# Designing a minibinder against a helical surface of MIX23

The chemical problem at this site on MIX23, a protein from limpets (Patellogastropoda), is competition with water. Its helices display many charged and polar side chains, and a binder has to repay the cost of stripping water from each one it covers.

Target sequence: MRLMDDRIIYALNTSIPTESFTNKVNPATECEKLYREMLKEHESRQVVIKKCITEVSQKVNALKDQRAKDEDDMTVYKNLRKEQKMLHLMQNELNVEEVLKDRSYRTFDEKCRRVYTIPKLNV

Starting minibinder, 89 residues: SSLARRDALLDEMYQQLNRAQIAADTPEAYAAVKEADGFADRLIDAETPAESAKVAREFEAKRDEIRGMMPEKMHPYFDEFMRVFKELA

Backbone model:
Amino acid sequence: MRLMDDRIIYALNTSIPTESFTNKVNPATECEKLYREMLKEHESRQVVIKKCITEVSQKVNALKDQRAKDEDDMTVYKNLRKEQKMLHLMQNELNVEEVLKDRSYRTFDEKCRRVYTIPKLNV
Amino acid sequence: SSLARRDALLDEMYQQLNRAQIAADTPEAYAAVKEADGFADRLIDAETPAESAKVAREFEAKRDEIRGMMPEKMHPYFDEFMRVFKELA
């Protein structure tokens, strides 16, 4: 997750031209392209994380149902605890993704606000 | 019920670990979170109360070392993680 955000930040630092490079490349178009790529990558990662949360949540619920039928089954108990840990890990990944998106967004805005206005900050 | 209470304690334990992980911002802090997570794994894998108690004693023996790897902003989360961990064990 953090390496992907570093990749976006690196692209911003290497794609926003100096004054000399600006004369040969339209900065507004480059900033718009980078914004669209940043948004697309975040949305792609978020969709994957949410899908995993849904799948693991379904496993947790199924294991809770199995536990209710046989409360002495230690295999079900252990499997339930492992899937609950996975659920919390994936929920944490979703939270981290939002923090990293906000960081990348701020970096983008600091470098591009002179030449590009983000249409709406409704995240 | 005791099962519902254990579910709630487990949820709380991992919520605090996740909060600590989000606050971690140094290699040492990341290593501290990873070590605490390892103790949580061992607690989950414990098959008997004696095994759980052994994991808790080992974690308690390392508490100050692990805590010292963390900046102060992580300490409330780690301290609550430890409290819930011990109650769960």
């Amino acid at each position: 997750m953090r390496l992907m955000d570093d990749r976006i930040i690196y692209a911003l630092n290497t794609s926003i031209p100096t004054e000399s490079f600006t004369n040969k490349v339209n900065p507004a178009t480059e900033c718009e392209k980078l914004y669209r790529e940043m948004l697309k990558e975040h949305e792609s990662r978020q969709v994957v994380i949410k899908k995993c949360i849904t799948e693991v949540s379904q496993k947790v619920n199924a294991l809770k149902d199995q536990r209710a039928k046989d409360e002495d089954d230690m295999t079900v108990y252990k499997n339930l605890r492992k899937e609950q840990k996975m659920l919390h890990l994936m929920q944490n990944e979703l939270n981290v993704e939002e923090v990293l998106k906000d960081r990348s967004y701020r970096t983008f805005d600091e470098k591009c606000r002179r030449v590009y206005t983000i249409p709406k900050l409704n995240v | 019920s005791s099962l519902a209470r254990r579910d709630a304690l487990l949820d709380e334990m991992y919520q605090q670990l996740n909060r600590a992980q989000i606050a971690a911002d140094t290699p040492e802090a990341y290593a501290a979170v990873k070590e605490a997570d390892g103790f949580a794994d061992r607690l989950i894998d414990a098959e008997t109360p004696a095994e759980s108690a052994k994991v808790a004693r080992e974690f308690e023996a390392k508490r100050d070392e692990i805590r010292g790897m963390m900046p102060e902003k992580m300490h409330p989360y780690f301290d609550e993680f430890m409290r819930v961990f011990k109650e769960l064990a």

All structures and outcomes here came from computation, not from affinity measurements. A script chose the mutations, and each candidate was built on the best design so far and compared with it.

## 1. L10S and D45E

The call for L10S with D45E was that predicted binding went down. Leu10, in the binder's first helix, had rested against target Arg81 and Gln84, while Asp45, in its second helix, only grazed target Lys82. The candidate could not be placed reliably. Serine may have been too small and polar to cover those side chains, although D45E was not tested separately. The starting design stayed.

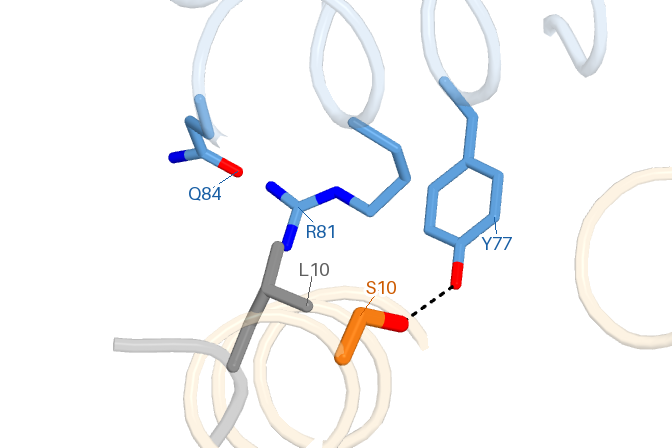
L10S is shown near target Tyr77, Arg81 and Gln84, with the old side chain gray, the new one orange and target residues blue. The close-ups each come from a single predicted structure, whose polar contacts are dashed; some don't hold up in repeat predictions, and the text doesn't count them.

## 2. L3I and I22K

Swapped into the starting design, L3I and I22K boosted predicted binding. At opposite ends of the first helix, both kept their partners: target Arg67 and Glu71 for Ile3, and target Asn95 for Lys22.

Elsewhere, binder Asp7 settled against target Arg67, binder Tyr14 met target Gln84, and binder Asn18 gained a hydrogen bond to target Asn92. A snugger helix may have outweighed the lost salt bridge from binder Glu47 to target Lys78. Both mutations were kept.

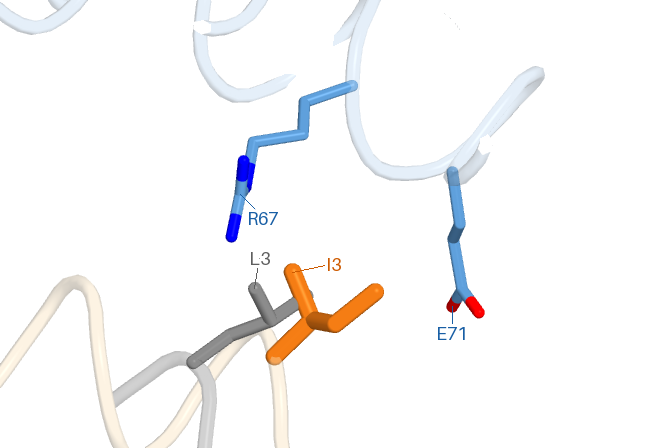
L3I is shown beside target Arg67 and Glu71.

## 3. I3R

The predicted effect of I3R on binding was strongly negative. Binder Ile3 had lain against target Arg67 and Glu71, and with arginine no dependable complex emerged. Arginine could in principle pair with the glutamate, but its length and repulsion from target Arg67 plausibly mattered more. Isoleucine stayed.

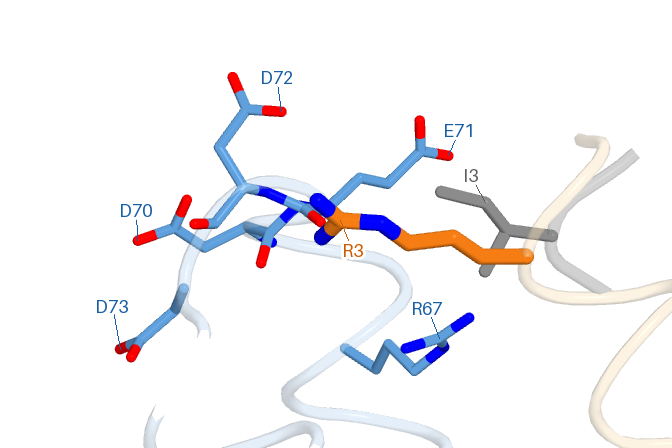
I3R is overlaid on the earlier pose near target Arg67, Asp70 and Glu71.

## 4. D7N and Q21H

With D7N and Q21H, the binder's modelled hold became much looser. In the first helix, Asp7 had formed a salt bridge with target Arg67, and Gln21 had touched target Asn92 and hydrogen-bonded to target Asn95. The candidate's placement was uncertain. Asparagine keeps aspartate's shape but drops its charge, a possible cause, though either mutation could have contributed. The pair was discarded.

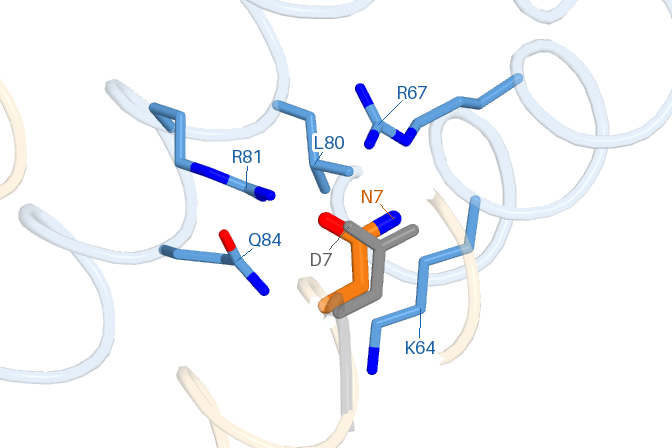
D7N is overlaid on the earlier pose among target Lys64, Arg67 and Arg81.

## 5. Q21H and I44L

Q21H with I44L seemed to help predicted binding a great deal. Binder His21 preserved the contact with target Asn92 and the hydrogen bond to target Asn95, as its ring nitrogens can stand in for an amide. In the second helix, Leu44 leaned on target Arg81 as isoleucine had, and added a backbone hydrogen bond to target Tyr77.

Both were carried forward, and neither could take sole credit. Since histidine was acceptable here, D7N became the likelier culprit in candidate 4.

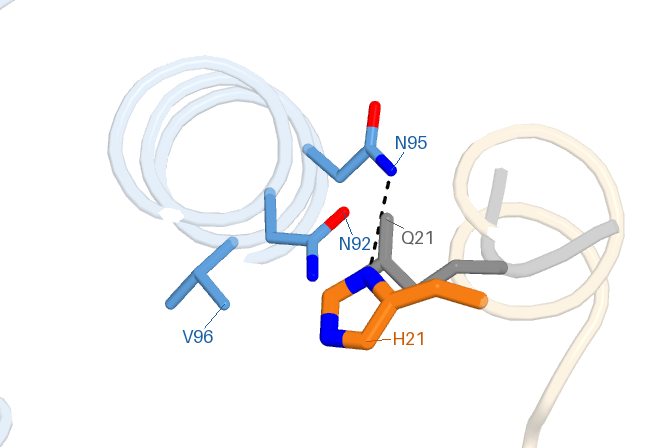
Q21H is shown with target Asn92, Asn95 and Val96.

## 6. A8D

For A8D, the computed call was that binding went up. Ala8, in the binder's first helix, had no consistent partner, whereas aspartate formed a salt bridge with target Lys64. Nearby, binder Asp7 gained contact with target Leu80 and a backbone hydrogen bond to target Gln84, which also hydrogen-bonded to binder Asp11. The extra carboxylate probably helped seat this acidic stretch on the target's basic patch. A8D was kept.

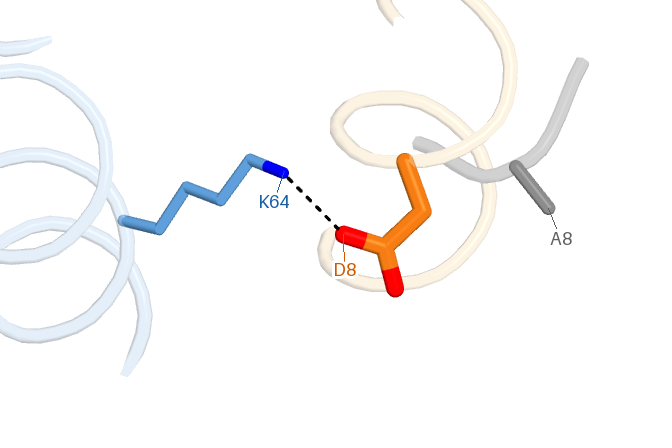
A8D is shown beside target Lys64.

## 7. D11Y and D41Q

Introduced into the best design so far, D11Y and D41Q severely impaired predicted binding. Binder Asp11 had paired with target Lys64 and hydrogen-bonded to target Gln84, while binder Asp41 had paired with target Lys85. No trustworthy arrangement was found. Removing a lysine partner from each of two helices was a likely cause, perhaps worsened by tyrosine's bulk. Both aspartates stayed.

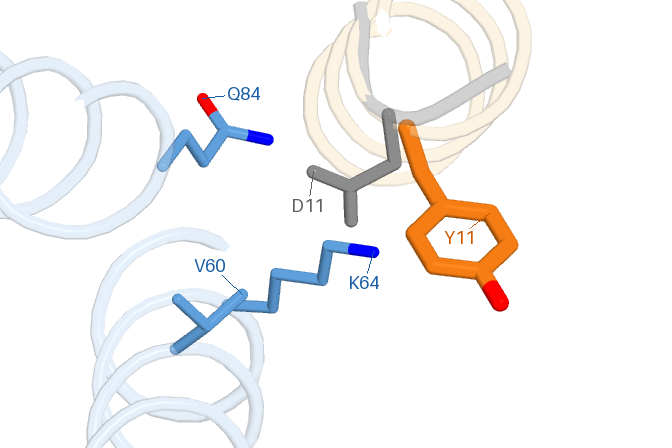
D11Y is overlaid on the earlier pose near target Val60, Lys64 and Gln84.

## 8. S1Y and Y30F

The effect of S1Y with Y30F on computed binding was sharply negative. Ser1, at the binder's tip, had only brushed target Glu71, and Tyr30, in its second helix, had only brushed target Val99. Such marginal contacts did not explain why the candidate lacked a reliable placement. Neither mutation was kept.

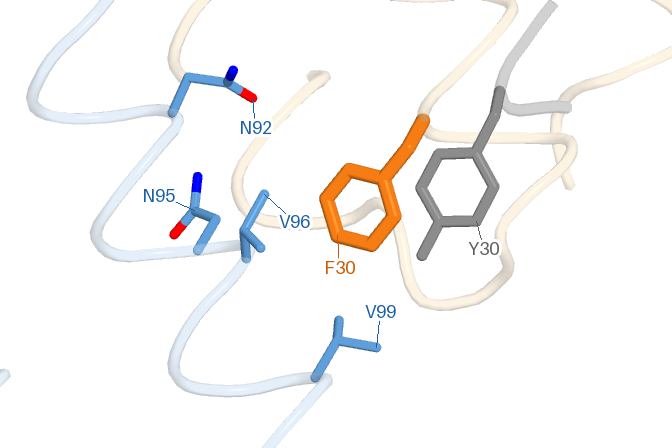
Y30F is shown near target Asn95, Val96 and Val99.

## 9. I3A and H21E

After I3A and H21E, the predicted grip was far looser. Binder Ile3 had touched target Glu71, and binder His21 had by now been hydrogen-bonding to both target Asn92 and Asn95. The new complex was too uncertain to read. Alanine offers less packing surface and a charged glutamate side chain cannot donate hydrogen bonds, so either end of the helix may have suffered. Both mutations were dropped.

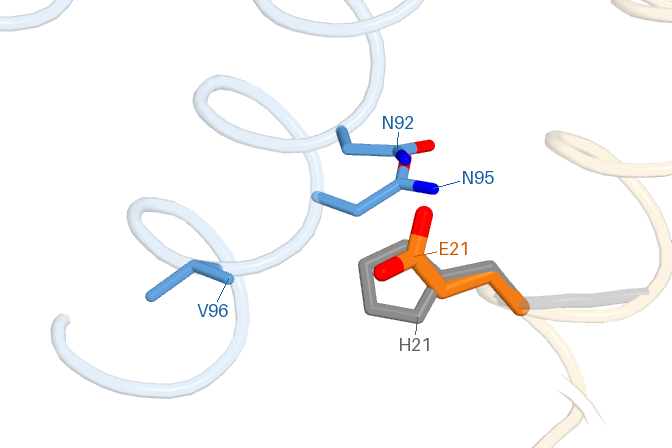
H21E is overlaid on the earlier pose beside target Asn92, Asn95 and Val96.

## 10. D7Q and D8Y

D7Q with D8Y appeared to hurt modelled binding badly. Binder Asp7 had bridged to target Arg67 and Arg81, and binder Asp8 to target Lys64. The candidate had no convincing position on the target, plausibly because neutral, larger side chains left the basic patch short of counter-charges. The aspartates were retained.

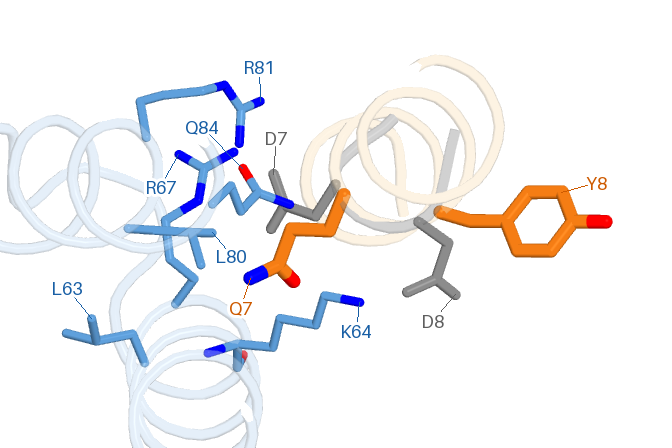
D7Q and D8Y are overlaid on the earlier pose among target Lys64, Arg67 and Arg81.

## 11. S1N

The verdict on S1N was that predicted binding fell steeply. The binder's terminal serine had skimmed target Glu71, and asparagine found no lasting partner. The salt bridge from binder Asp7 to target Arg81 also disappeared. That loss may have mattered, but the contacts did not show how so mild a mutation caused it. Serine stayed.

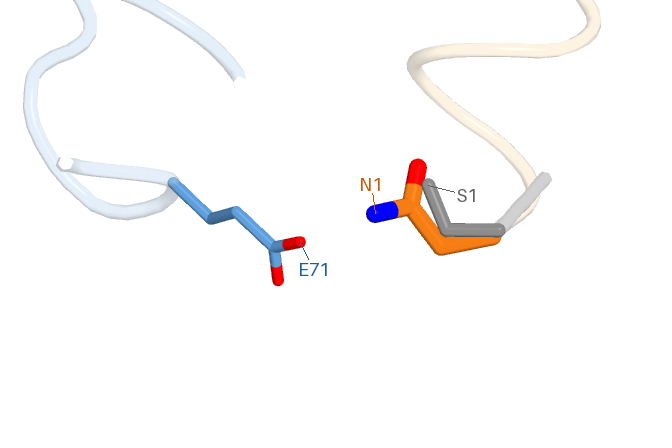
S1N is shown near target Glu71, with the old binder laid onto the new pose.

## 12. L17M and Y30Q

Placed in the best design so far, L17M and Y30Q greatly weakened expected binding. Leu17, in the first helix, had sat against target His88, while binder Tyr30 scarcely reached target Val99. No reliable complex resulted. Flexible methionine may have fitted the histidine ring less well, or losing the tyrosine ring may have disturbed the binder's own packing. Neither mutation was retained.

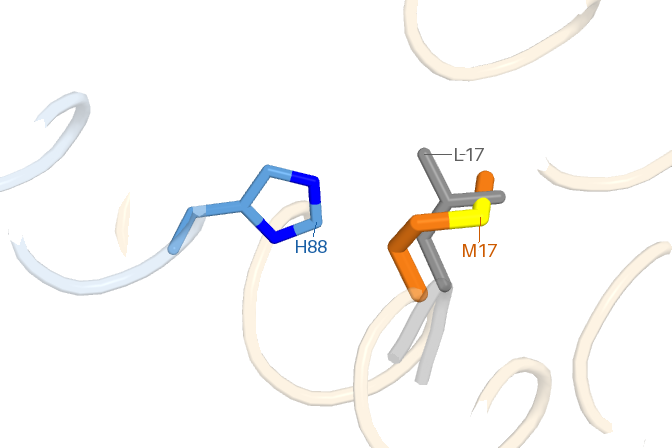
L17M is shown beside target His88.

## 13. D8P and L10F

The modelled effect of D8P with L10F on binding was heavily negative. Binder Asp8 had paired with target Lys64, and binder Leu10 had covered target Arg81 and Gln84. The candidate's contacts could not be assigned with confidence. Proline removes the charge and tends to break helices, and phenylalanine may have crowded its neighbours. Both were rejected.

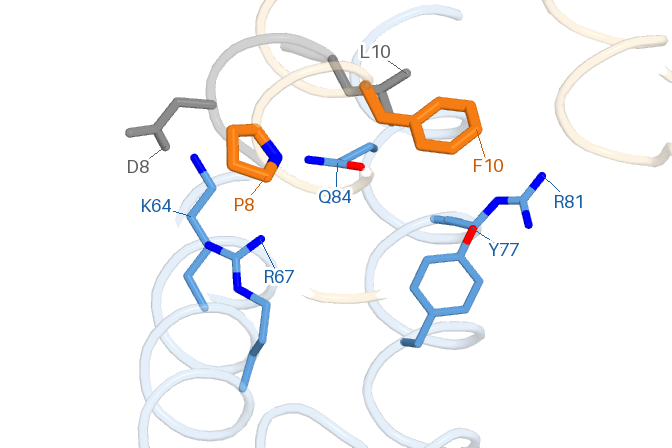
L10F and D8P are shown with target Lys64, Arg81 and Gln84.

## 14. I3L

With the reversion I3L, the computed hold became much looser. Binder Ile3 had contacted target Glu71; leucine reached target Arg67 and Tyr77 as well. Binder Ser1 and the backbone of binder Leu44 also gained hydrogen bonds, to target Glu71 and Arg81 respectively.

However, binder Asp7 lost its salt bridge to target Arg81 and its contact with target Lys64, and binder Asp11 no longer nestled against target Gln84. Gains at the edge apparently could not repay losses in the charged cluster. Isoleucine stayed, and the result suggested it had contributed in candidate 2.

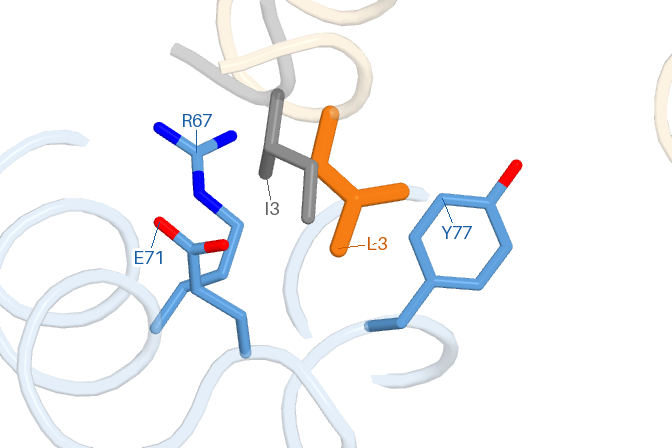
I3L is shown with target Arg67, Glu71 and Tyr77.

## 15. D7A and L44Y

D7A with L44Y seemed to do predicted binding serious harm. Binder Ala7 touched target Tyr77 in place of aspartate's salt bridges to target Arg67 and Arg81. Binder Tyr44 lay against target Arg81 and Lys85 and hydrogen-bonded to the backbone of that arginine, which leucine had by then only grazed.

The binder shifted, and its Asp8 traded target Lys64 for Arg67. Tyrosine's added contacts probably could not make up for the lost charge pairing. Both mutations were discarded.

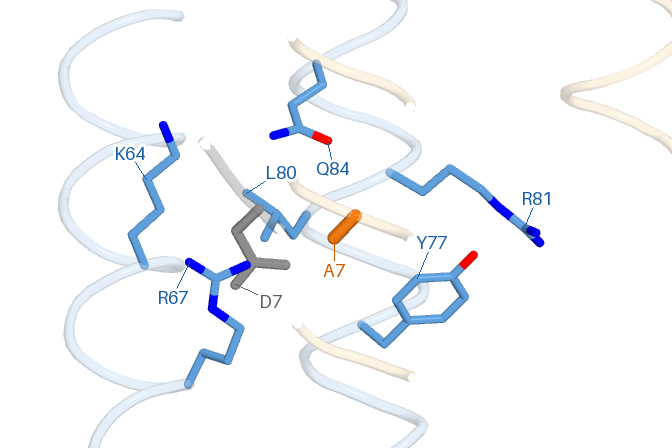
D7A is shown among target Arg67, Tyr77 and Arg81.

## 16. D7N and N18V

The call for D7N with N18V was that predicted binding went far down. Binder Asn18 had hydrogen-bonded to target Asn92 and made backbone-mediated bonds with target Gln91 and Asn95. Valine has no polar side-chain group, and D7N removed the charge facing target Arg67 and Arg81. Either loss could explain why no dependable placement was found. Neither mutation was kept.

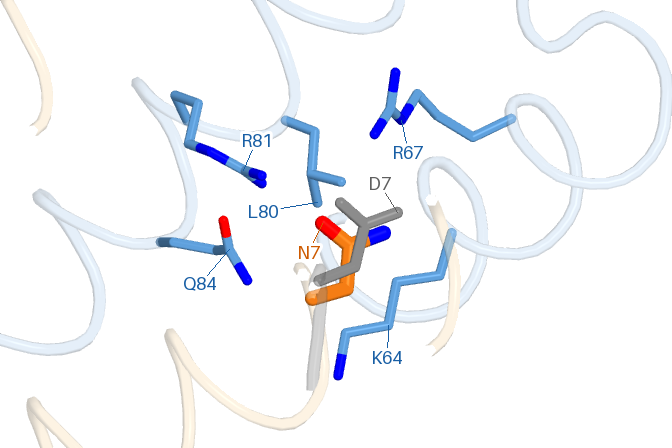
D7N is overlaid on the earlier pose near target Arg67, Arg81 and Gln84.

## The best design and what this target wants

Candidate 6 was the best overall. It carried L3I, A8D, Q21H, I22K and I44L, had a confidently modelled interface, and was predicted to bind far better than the start.

Final sequence: SSIARRDDLLDEMYQQLNRAHKAADTPEAYAAVKEADGFADRLLDAETPAESAKVAREFEAKRDEIRGMMPEKMHPYFDEFMRVFKELA

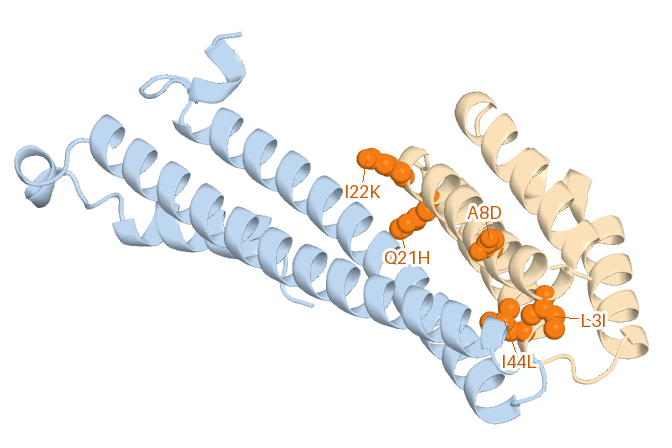
The final complex is shown with the target pale blue, the binder pale orange and side chains that differ from the start as orange spheres.

The predictions favored aspartates at binder positions 7, 8 and 11, facing target Lys64, Arg67, Arg81 and Gln84. Only Asp8 was tested alone, but every candidate that replaced Asp7 fared much worse. From the second helix, Asp37 and Asp41 engaged target His88 and Lys85 respectively.

In the middle of the first helix, the favored design laid the largely nonpolar Leu10, Tyr14 and Leu17 over target Arg81, Gln84, Lys85 and His88. Further along, it used hydrogen-bonding side chains, Asn18 and His21, against target Gln91, Asn92 and Asn95, while binder Lys22 paired with target Glu98. At binder position 3, isoleucine was preferred to both leucine and arginine.

The predictions argued against neutralizing the acidic cluster, trading its salt bridges for extra packing, or assuming that a peripheral residue such as binder Ser1 is free to vary. More tentatively, because they came in paired mutations, they also disfavored proline at binder position 8, valine at 18 and glutamate at 21.